The starting design was an antibody Fv that sat against a bacterial thioredoxin family protein, with both its heavy and light chains spread across a patch of loops, helix and strand.

Target sequence: MEIKVCGPGCAKCHEAERIVHEAIAESGVQATVEKVTDFNEIAKLGVFSTPAIIIDGQAKCVGKVPSKKDVLGWLK

Starting design: VH: QVQLVQSGAEVKKPGSSVKVSCKASGGSFRRTNISWVRQAPGQGLEWMGGIILIVDEANYAQKFQGRVTITADESTSTAYMELSSLRSEDTAVYYCARNGDGIFGLLFWGQGTLVTVSS VL: DIQMTQSPSSLSASVGDRVTITCRASQSVHKYLNWYQQKPGKAPKLLIYAADRLQSGVPSRFSGSGSGTDFTLTISSLQPEDFATYYCQQHEDGISTFGQGTKVEIK

Computed backbone of the complex, before any changes:
């Protein structure tokens, strides 16, 4: 499972990344997490606000910090 | 090339609704944001809302929350904006606009749709 | 919603002058800031995106700078075709806002 956390490294982006790592640890899912900070690369993924979470090429949330419950649901 | 073609001008009475269409051609529809921006005569640009097509999620400016609905139909590459409970101050040109590929700005704009609200 | 305050509301300048227009956001928008030019009867034209990136086909006399809350559009040597209204736009978190616009008149 490949997870992308998109954003320029703001506080919301760090919070989103932390929640993703917590959800991975809690679920036991084997996943890689990549930070994407380049604006052009983020735009190519079809997102234009941050933070954004993309799992296996599918955008799951854009422009907000997800809840851990949401992330756990996406990891199933 | 990318083109956005909007539905034609409309004259509406106060209290009614209007639905403006925006048909996109060229480029990828799925990987875009479509924004709706209006401009009253002699006034500035006002962002009303937009739809993030990759997550199928619409967002609205607080001023329009509850009156505007933005939707899209991927099969026809068409976005829609519906504004309800029209008032005379809603008289404006309504634009749809989308980002460029790999570009954060609204590069492509429709021709605009004049909506006139009068008795 | 994040408010964008644009200054000045209008200005007059001569051909060849350096023109500076500013935008201030009510909270940080990082570099999610675009600049547009609009001429009467036309849709807006994208000039600058991501605060400081010049869109293809836009003359190099246009430049953008800033990050966070304070942003500047500069026209290094004003030309007659630059008579227009200029807008900034933030799009940080899915809710976008335009500044009120700056009308540039050439005298």
């Amino acid at each position: 499972m490949e997870i992308k956390v998109c954003g320029p490294g703001c506080a919301k982006c760090h919070e989103a990344e932390r929640i993703v790592h917590e959800a991975i640890a809690e679920s036991g899912v084997q996943a890689t997490v990549e930070k994407v900070t380049d604006f052009n690369e983020i735009a190519k993924l079809g997102v234009f606000s941050t933070p954004a979470i993309i799992i296996d090429g599918q955008a799951k949330c854009v422009g907000k910090v997800p809840s851990k419950k949401d992330v756990l649901g996406w990891l199933k | 090339q990318v083109q956005l073609v909007q539905s034609g001008a409309e004259v509406k009475k106060p209290g009614s609704s209007v639905k403006v269409s925006c048909k996109a051609s060229g480029g990828s529809f799925r990987r875009t944001n479509i924004s709706w921006v209006r401009q009253a005569p002699g006034q500035g640009l006002e962002w009303m809302g937009g739809i993030i097509l990759i997550v199928d999620e619409a967002n609205y400016a607080q001023k329009f929350q509850g009156r505007v609905t933005i939707t899209a139909d991927e099969s026809t590459s068409t976005a829609y904006m519906e504004l309800s409970s029209l008032r005379s101050e809603d008289t404006a040109v309504y634009y749809c606009a989308r980002n460029g590929d790999g570009i954060f700005g609204l590069l492509f704009w429709g021709q605009g749709t004049l909506v006139t609200v009068s008795s | 919603d994040i408010q964008m305050t644009q200054s000045p509301s209008s200005l007059s300048a001569s051909v060849g002058d350096r023109v500076t227009i500013t935008c201030r956001a009510s909270q940080s928008v990082h570099k999610y800031l675009n600049w547009y030019q609009q001429k009467p009867g036309k849709a807006p034209k994208l000039l600058i995106y991501a605060a400081d990136r010049l869109q293809s086909g836009v003359p190099s006399r246009f430049s953008g700078s800033g990050s966070g809350t304070d942003f500047t559009l500069t026209i290094s040597s004003l030309q007659p075709e630059d008579f227009a209204t200029y807008y900034c736009q933030q799009h940080e978190d899915g809710i976008s806002t335009f500044g009120q616009g700056t009308k540039v008149e050439i005298k």

Numbering is sequential along each chain. Heavy Asn33 and Asn99 lay against target Phe48, while heavy Phe104 covered target Phe39, Ile42, Ala43 and Phe48. The second heavy loop rested on target Ala59 and Val62, and light Tyr32 met target Phe39 and Thr50. Salt bridges joined heavy Glu57 to target Lys64 and light Asp93 to target Lys12. All structures here, and all gains, losses and neutral effects, are computational estimates rather than measurements.

Replacing heavy arginine 31 with asparagine was predicted to be deleterious. The arginine had hydrogen-bonded to the backbone of target Leu45. The variant gave no reliable pose, so the cause remained unclear, and the starting design was kept.

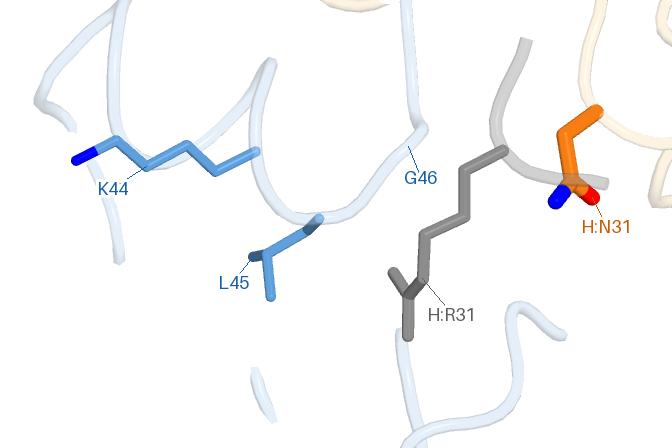
Heavy arginine 31 to asparagine near target Lys44, Leu45 and Gly46, with the old side chain gray, the new one orange and target residues blue. Throughout, dashed lines are the polar contacts of just the one model drawn; the text follows the consensus of the predictions, so the two can differ.

Heavy asparagine 33 to aspartate, together with heavy glycine 102 to phenylalanine, was predicted to bind better. Asp33 still lay against target Phe48. Gly102 had only grazed the target's helix, whereas the new ring settled onto Ala43 and Lys44, plausibly burying their nonpolar carbons. Heavy Glu57 also gained packing against target Lys64. Both replacements were carried forward in the best design so far.

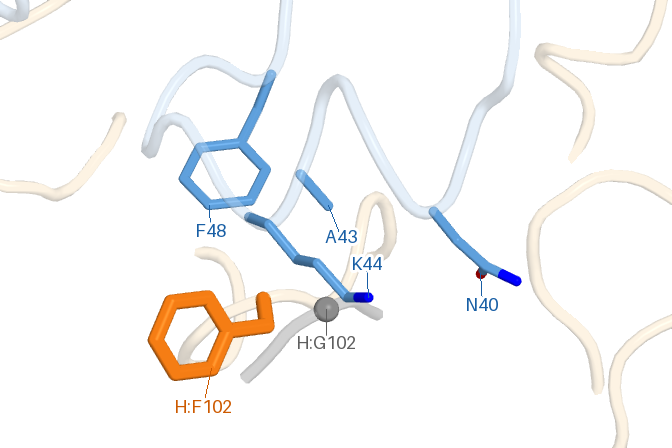
Heavy glycine 102 to phenylalanine beside target Asn40, Ala43, Lys44 and Phe48.

Combining heavy asparagine 99 to arginine with light glycine 94 to leucine gave a variant predicted to bind worse. Arg99 kept the contact with target Phe48, but Leu94 leaned on target Gly63 without the backbone hydrogen bond that glycine had made there. Heavy Asp33 and Glu57 lost their packing on target Phe48 and Lys64, respectively. Either larger side chain might have crowded the interface.

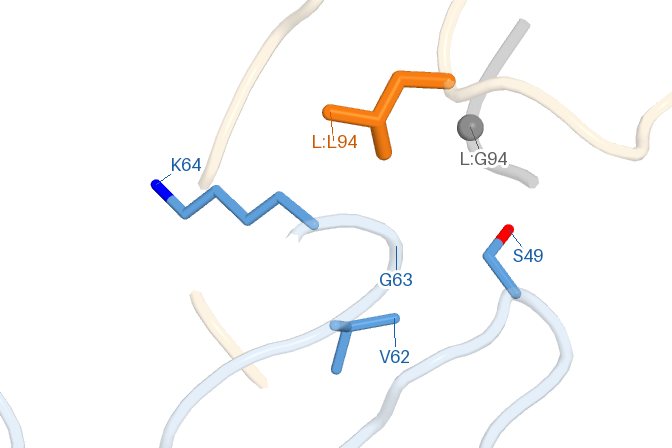
Light glycine 94 to leucine among target Ser49, Val62, Gly63 and Lys64.

Light tyrosine 32 to phenylalanine and light glutamate 92 to isoleucine were jointly predicted to be beneficial. Phe32 covered target Pro8, Phe39 and Thr50 just as tyrosine had. Ile92 gave up the glutamate's contact with target Cys10 but still bonded to Thr50 through its backbone. Shedding a hydroxyl and a charge may have made this largely nonpolar patch easier to bury, though their shares could not be separated. This became the best design so far.

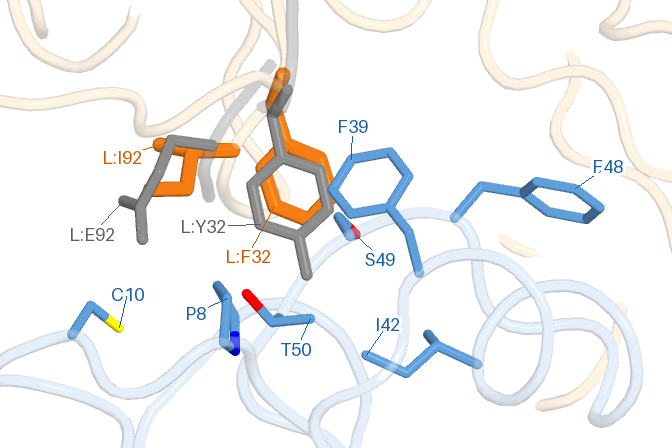
Light tyrosine 32 to phenylalanine and glutamate 92 to isoleucine near target Pro8, Cys10, Phe39 and Thr50.

With heavy aspartate 33 returned to asparagine, the design was predicted to bind worse. Aspartate had sat firmly against target Phe48, while asparagine only brushed Phe48 and Ser49. Aspartate therefore seemed to contribute in its own right and was retained, although the contacts did not reveal why the carboxylate sat better than the similarly sized amide.

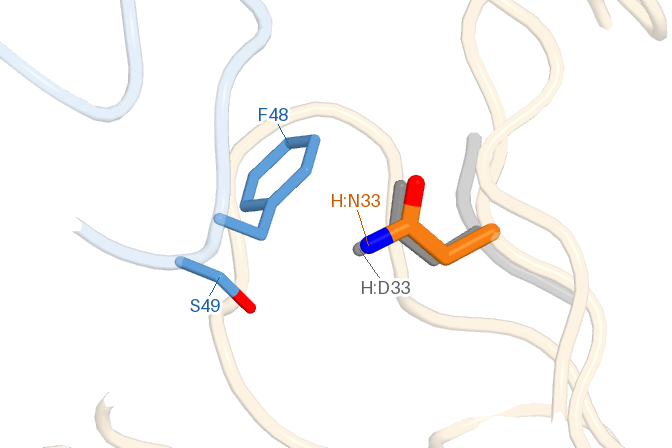
Heavy aspartate 33 to asparagine beside target Phe48 and Ser49.

Heavy serine 28 to asparagine, paired with heavy isoleucine 103 to valine, was predicted to be neutral. Neither residue at position 28 made lasting contact with the target, and both at 103 merely skimmed target Phe48. The pair was not adopted.

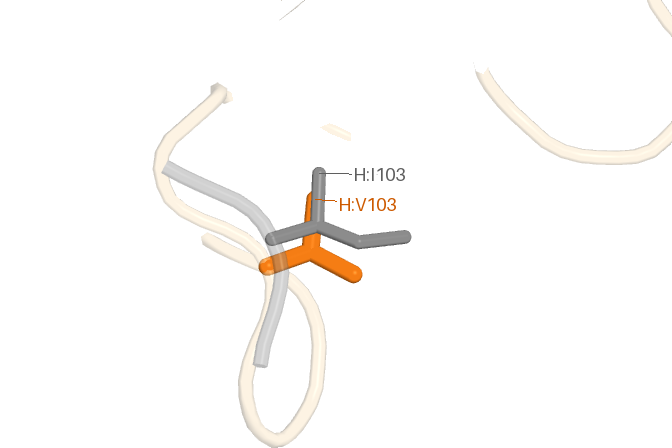
Heavy isoleucine 103 to valine, with no target residue close enough to draw.

On its own, heavy isoleucine 103 to valine left predicted binding essentially unchanged. The faint contact with target Phe48 persisted, suggesting that isoleucine's extra carbon did little there.

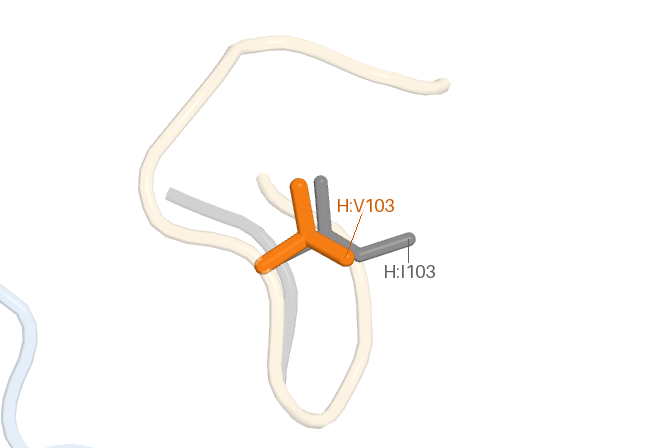
Heavy isoleucine 103 to valine, without any target residue in drawing range.

A variant carrying heavy glycine 100 to tyrosine and light isoleucine 95 to proline was predicted to bind far worse. Tyr100 lost the glycine's marginal contact with target Phe48, and light position 95 had no stable contact before or after. Heavy Val55 came away from target Lys60, while light Asp93 gained packing on target Lys12. These small shifts hardly explained the drop, but losing a glycine or adding a proline can distort a loop.

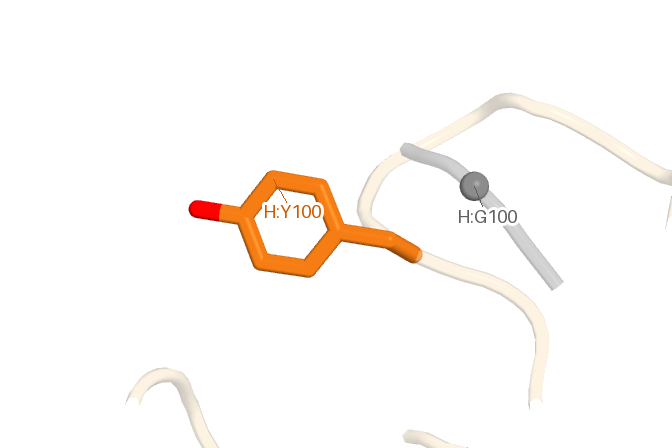
Heavy glycine 100 to tyrosine, with no target residue near enough to show.

When heavy glycine 100 to tyrosine was instead combined with heavy isoleucine 103 to valine, the predicted effect was neutral. Tyr100 again found no stable contact, and Val103 only skimmed target Phe48. Tolerance of the tyrosine here pointed to light Pro95 as the likelier cause of the preceding loss, perhaps by constraining the neighboring backbone that bonded to the target.

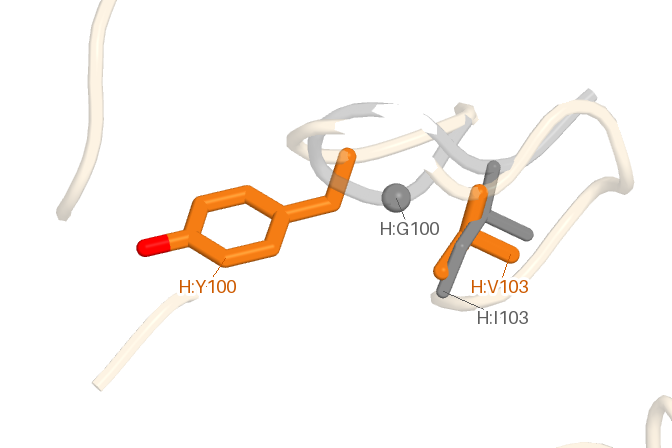
Heavy isoleucine 103 to valine and glycine 100 to tyrosine, with no target residue close enough to appear.

Heavy serine 28 to asparagine alone was predicted to bind about as well as the best design so far. Neither side chain engaged the target consistently. Heavy Val55 again left target Lys60, suggesting that this contact mattered little.

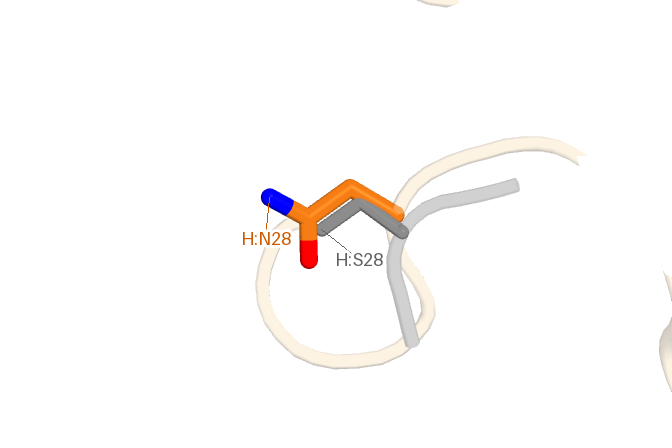
Heavy serine 28 to asparagine, with no target residue within drawing distance.

Changing light isoleucine 92 to leucine made no appreciable difference to predicted binding. Leucine kept the backbone bond to target Thr50, added further hydrogen bonding there and reached target Pro8. The extra contacts brought no evident benefit, so isoleucine stayed.

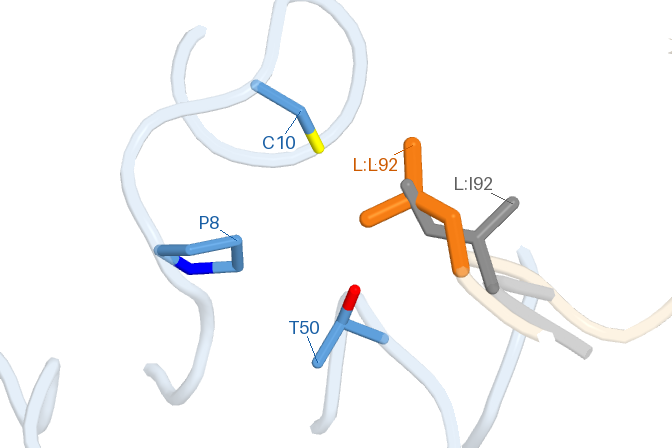
Light isoleucine 92 to leucine near target Pro8, Cys10 and Thr50.

Light arginine 53 to asparagine was predicted to be neutral. The shorter side chain lost the hydrogen bond to target Asn40 and found no steady substitute. That bond was probably worth little, as is common where water can take a partner's place.

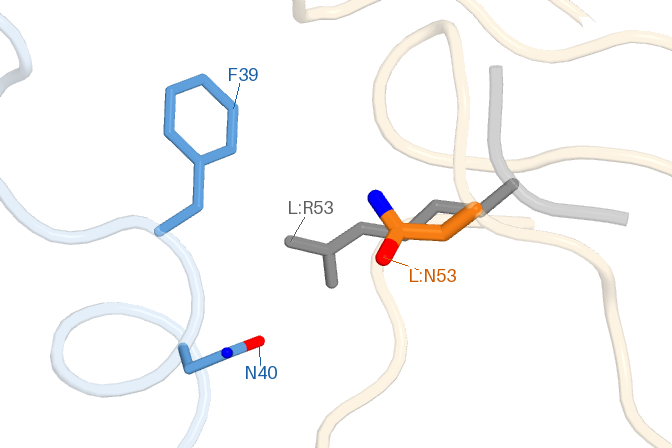
Light arginine 53 to asparagine beside target Phe39 and Asn40.

Replacing light glycine 94 with alanine produced a variant predicted to bind better. Alanine preserved the backbone hydrogen bond to target Gly63 and added packing against that residue. A methyl group apparently fitted where leucine, in the earlier pair, had not kept the bond, and it may also have steadied the loop. Ala94 joined the best design so far.

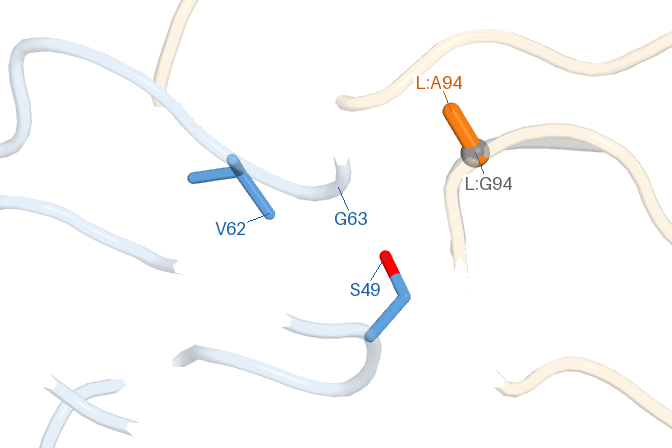
Light glycine 94 to alanine near target Ser49, Val62 and Gly63.

Heavy glutamate 57 to proline with heavy phenylalanine 102 to lysine was predicted to be strongly deleterious. Proline could not maintain the salt bridge to target Lys64. Lys102 abandoned target Ala43 and Lys44, perhaps repelled by the latter, and only grazed Phe48. Heavy Arg31 also lost its hydrogen bond to the backbone of target Lys44. Either replacement could have driven the decline.

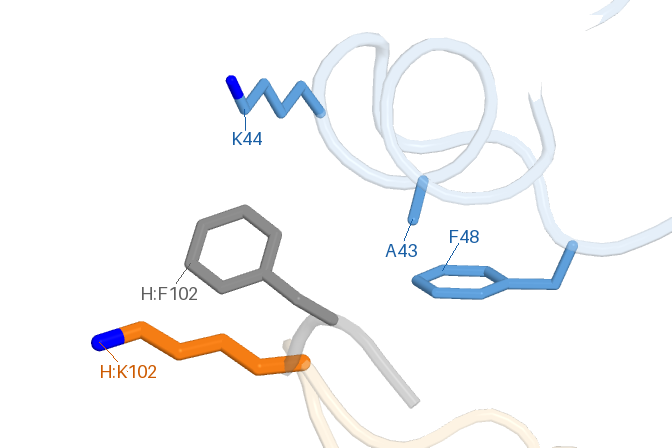
Heavy phenylalanine 102 to lysine near target Ala43, Lys44 and Phe48.

After light phenylalanine 32 was changed to glutamate, the design was predicted to bind worse. Glutamate still met target Phe39 and hydrogen-bonded to Thr50, but no longer covered Pro8 or Thr50. Light His91 and Ile92 lost bonds to the backbone of target Phe48 and Thr50, while light Asp93 and Ala94 gained bonds to target Ser49. The new polar contacts apparently could not compensate for the missing ring.

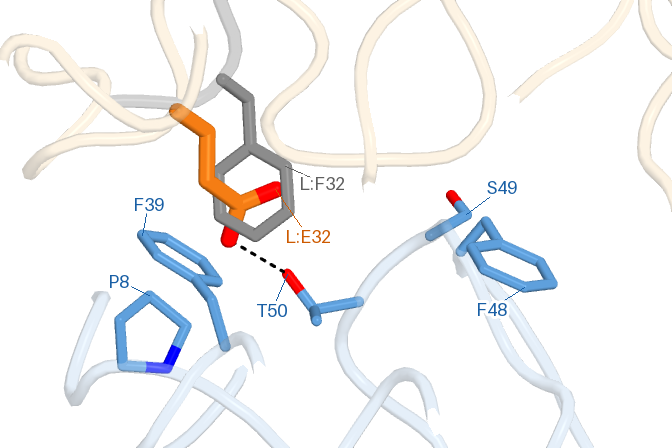
Light phenylalanine 32 to glutamate among target Pro8, Phe39, Phe48 and Thr50.

Heavy isoleucine 54 to arginine plus light phenylalanine 32 to isoleucine was predicted to be deleterious. Arg54 stayed on target Ala59 and traded packing on Gly46 for hydrogen bonds to the Leu45 and Gly46 backbone. Ile32 lost target Pro8 and Thr50 and scarcely reached Phe39, which light Arg53 now contacted. As with Glu32, light His91 lost its bond to target Phe48, and light Asp93 and Ala94 bonded to target Ser49. This recurrence suggested that the ring helped position the third light loop, although Arg54 may have shared the blame.

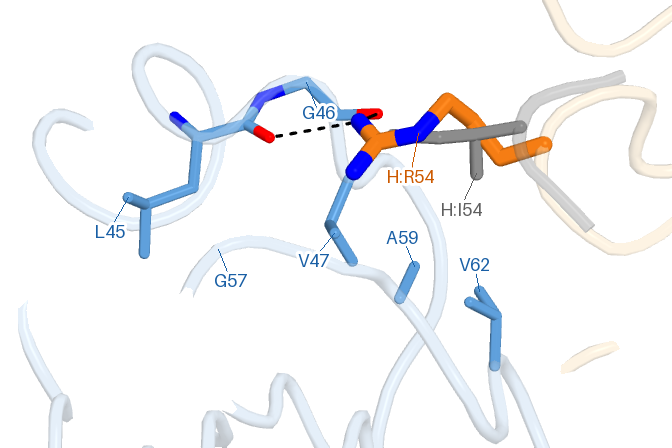
Heavy isoleucine 54 to arginine beside target Leu45, Gly46, Ala59 and Val62.

Together, heavy arginine 31 to tryptophan and light phenylalanine 32 to tyrosine were predicted to be neutral. Tryptophan lost the bond to the target Lys44 backbone and only brushed Phe48, while Tyr32 preserved the packing on target Pro8, Phe39 and Thr50. Unless the effects cancelled, the arginine's bond was dispensable and either ring served at light 32.

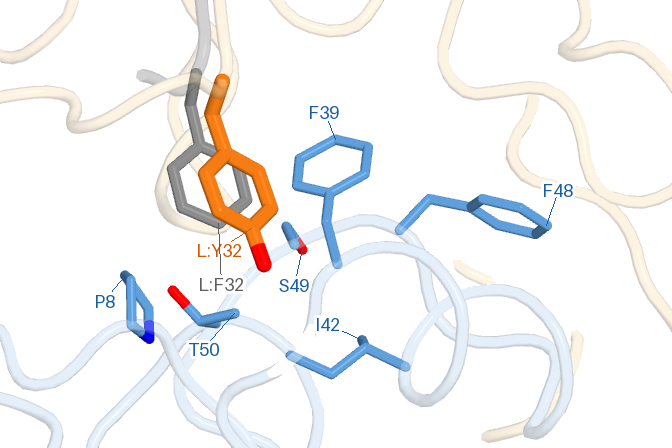
Light phenylalanine 32 to tyrosine near target Pro8, Phe39, Phe48 and Thr50.

The best design overall carried heavy Asp33 and Phe102 with light Phe32, Ile92 and Ala94. Its interface was modelled with confidence, and it was predicted to bind far better than the starting design.

Final design: VH: QVQLVQSGAEVKKPGSSVKVSCKASGGSFRRTDISWVRQAPGQGLEWMGGIILIVDEANYAQKFQGRVTITADESTSTAYMELSSLRSEDTAVYYCARNGDFIFGLLFWGQGTLVTVSS VL: DIQMTQSPSSLSASVGDRVTITCRASQSVHKFLNWYQQKPGKAPKLLIYAADRLQSGVPSRFSGSGSGTDFTLTISSLQPEDFATYYCQQHIDAISTFGQGTKVEIK

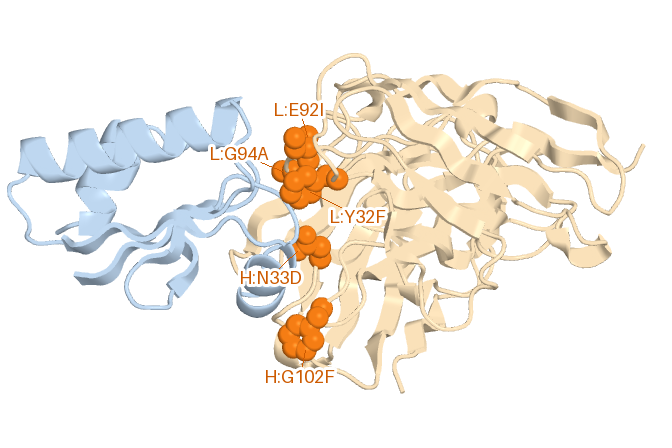
The final complex, with the target pale blue, the binder pale orange and side chains differing from the start as orange spheres.

For this target, the predictions favored aromatic cover: a ring at light 32 over target Pro8, Phe39 and Thr50, and probably phenylalanine at heavy 102 over target Ala43 and Lys44. Heavy Phe104 remained on the nonpolar patch around target Phe39 and Phe48, though it was never varied. They also favored aspartate at heavy 33 beside target Phe48, isoleucine or leucine at light 92, and alanine at light 94, with backbone bonds to target Thr50 and Gly63 intact. The best design kept its salt bridges to target Lys12 and Lys64, whereas heavy 28, heavy 103 and light 53 tolerated the replacements tried.

The predictions argued against glutamate at light 32, asparagine at heavy 31 or 33, and probably proline at light 95. On evidence from pairs only, they also discouraged arginine at heavy 99 with leucine at light 94, proline at heavy 57 with lysine at heavy 102, and arginine at heavy 54 with isoleucine at light 32.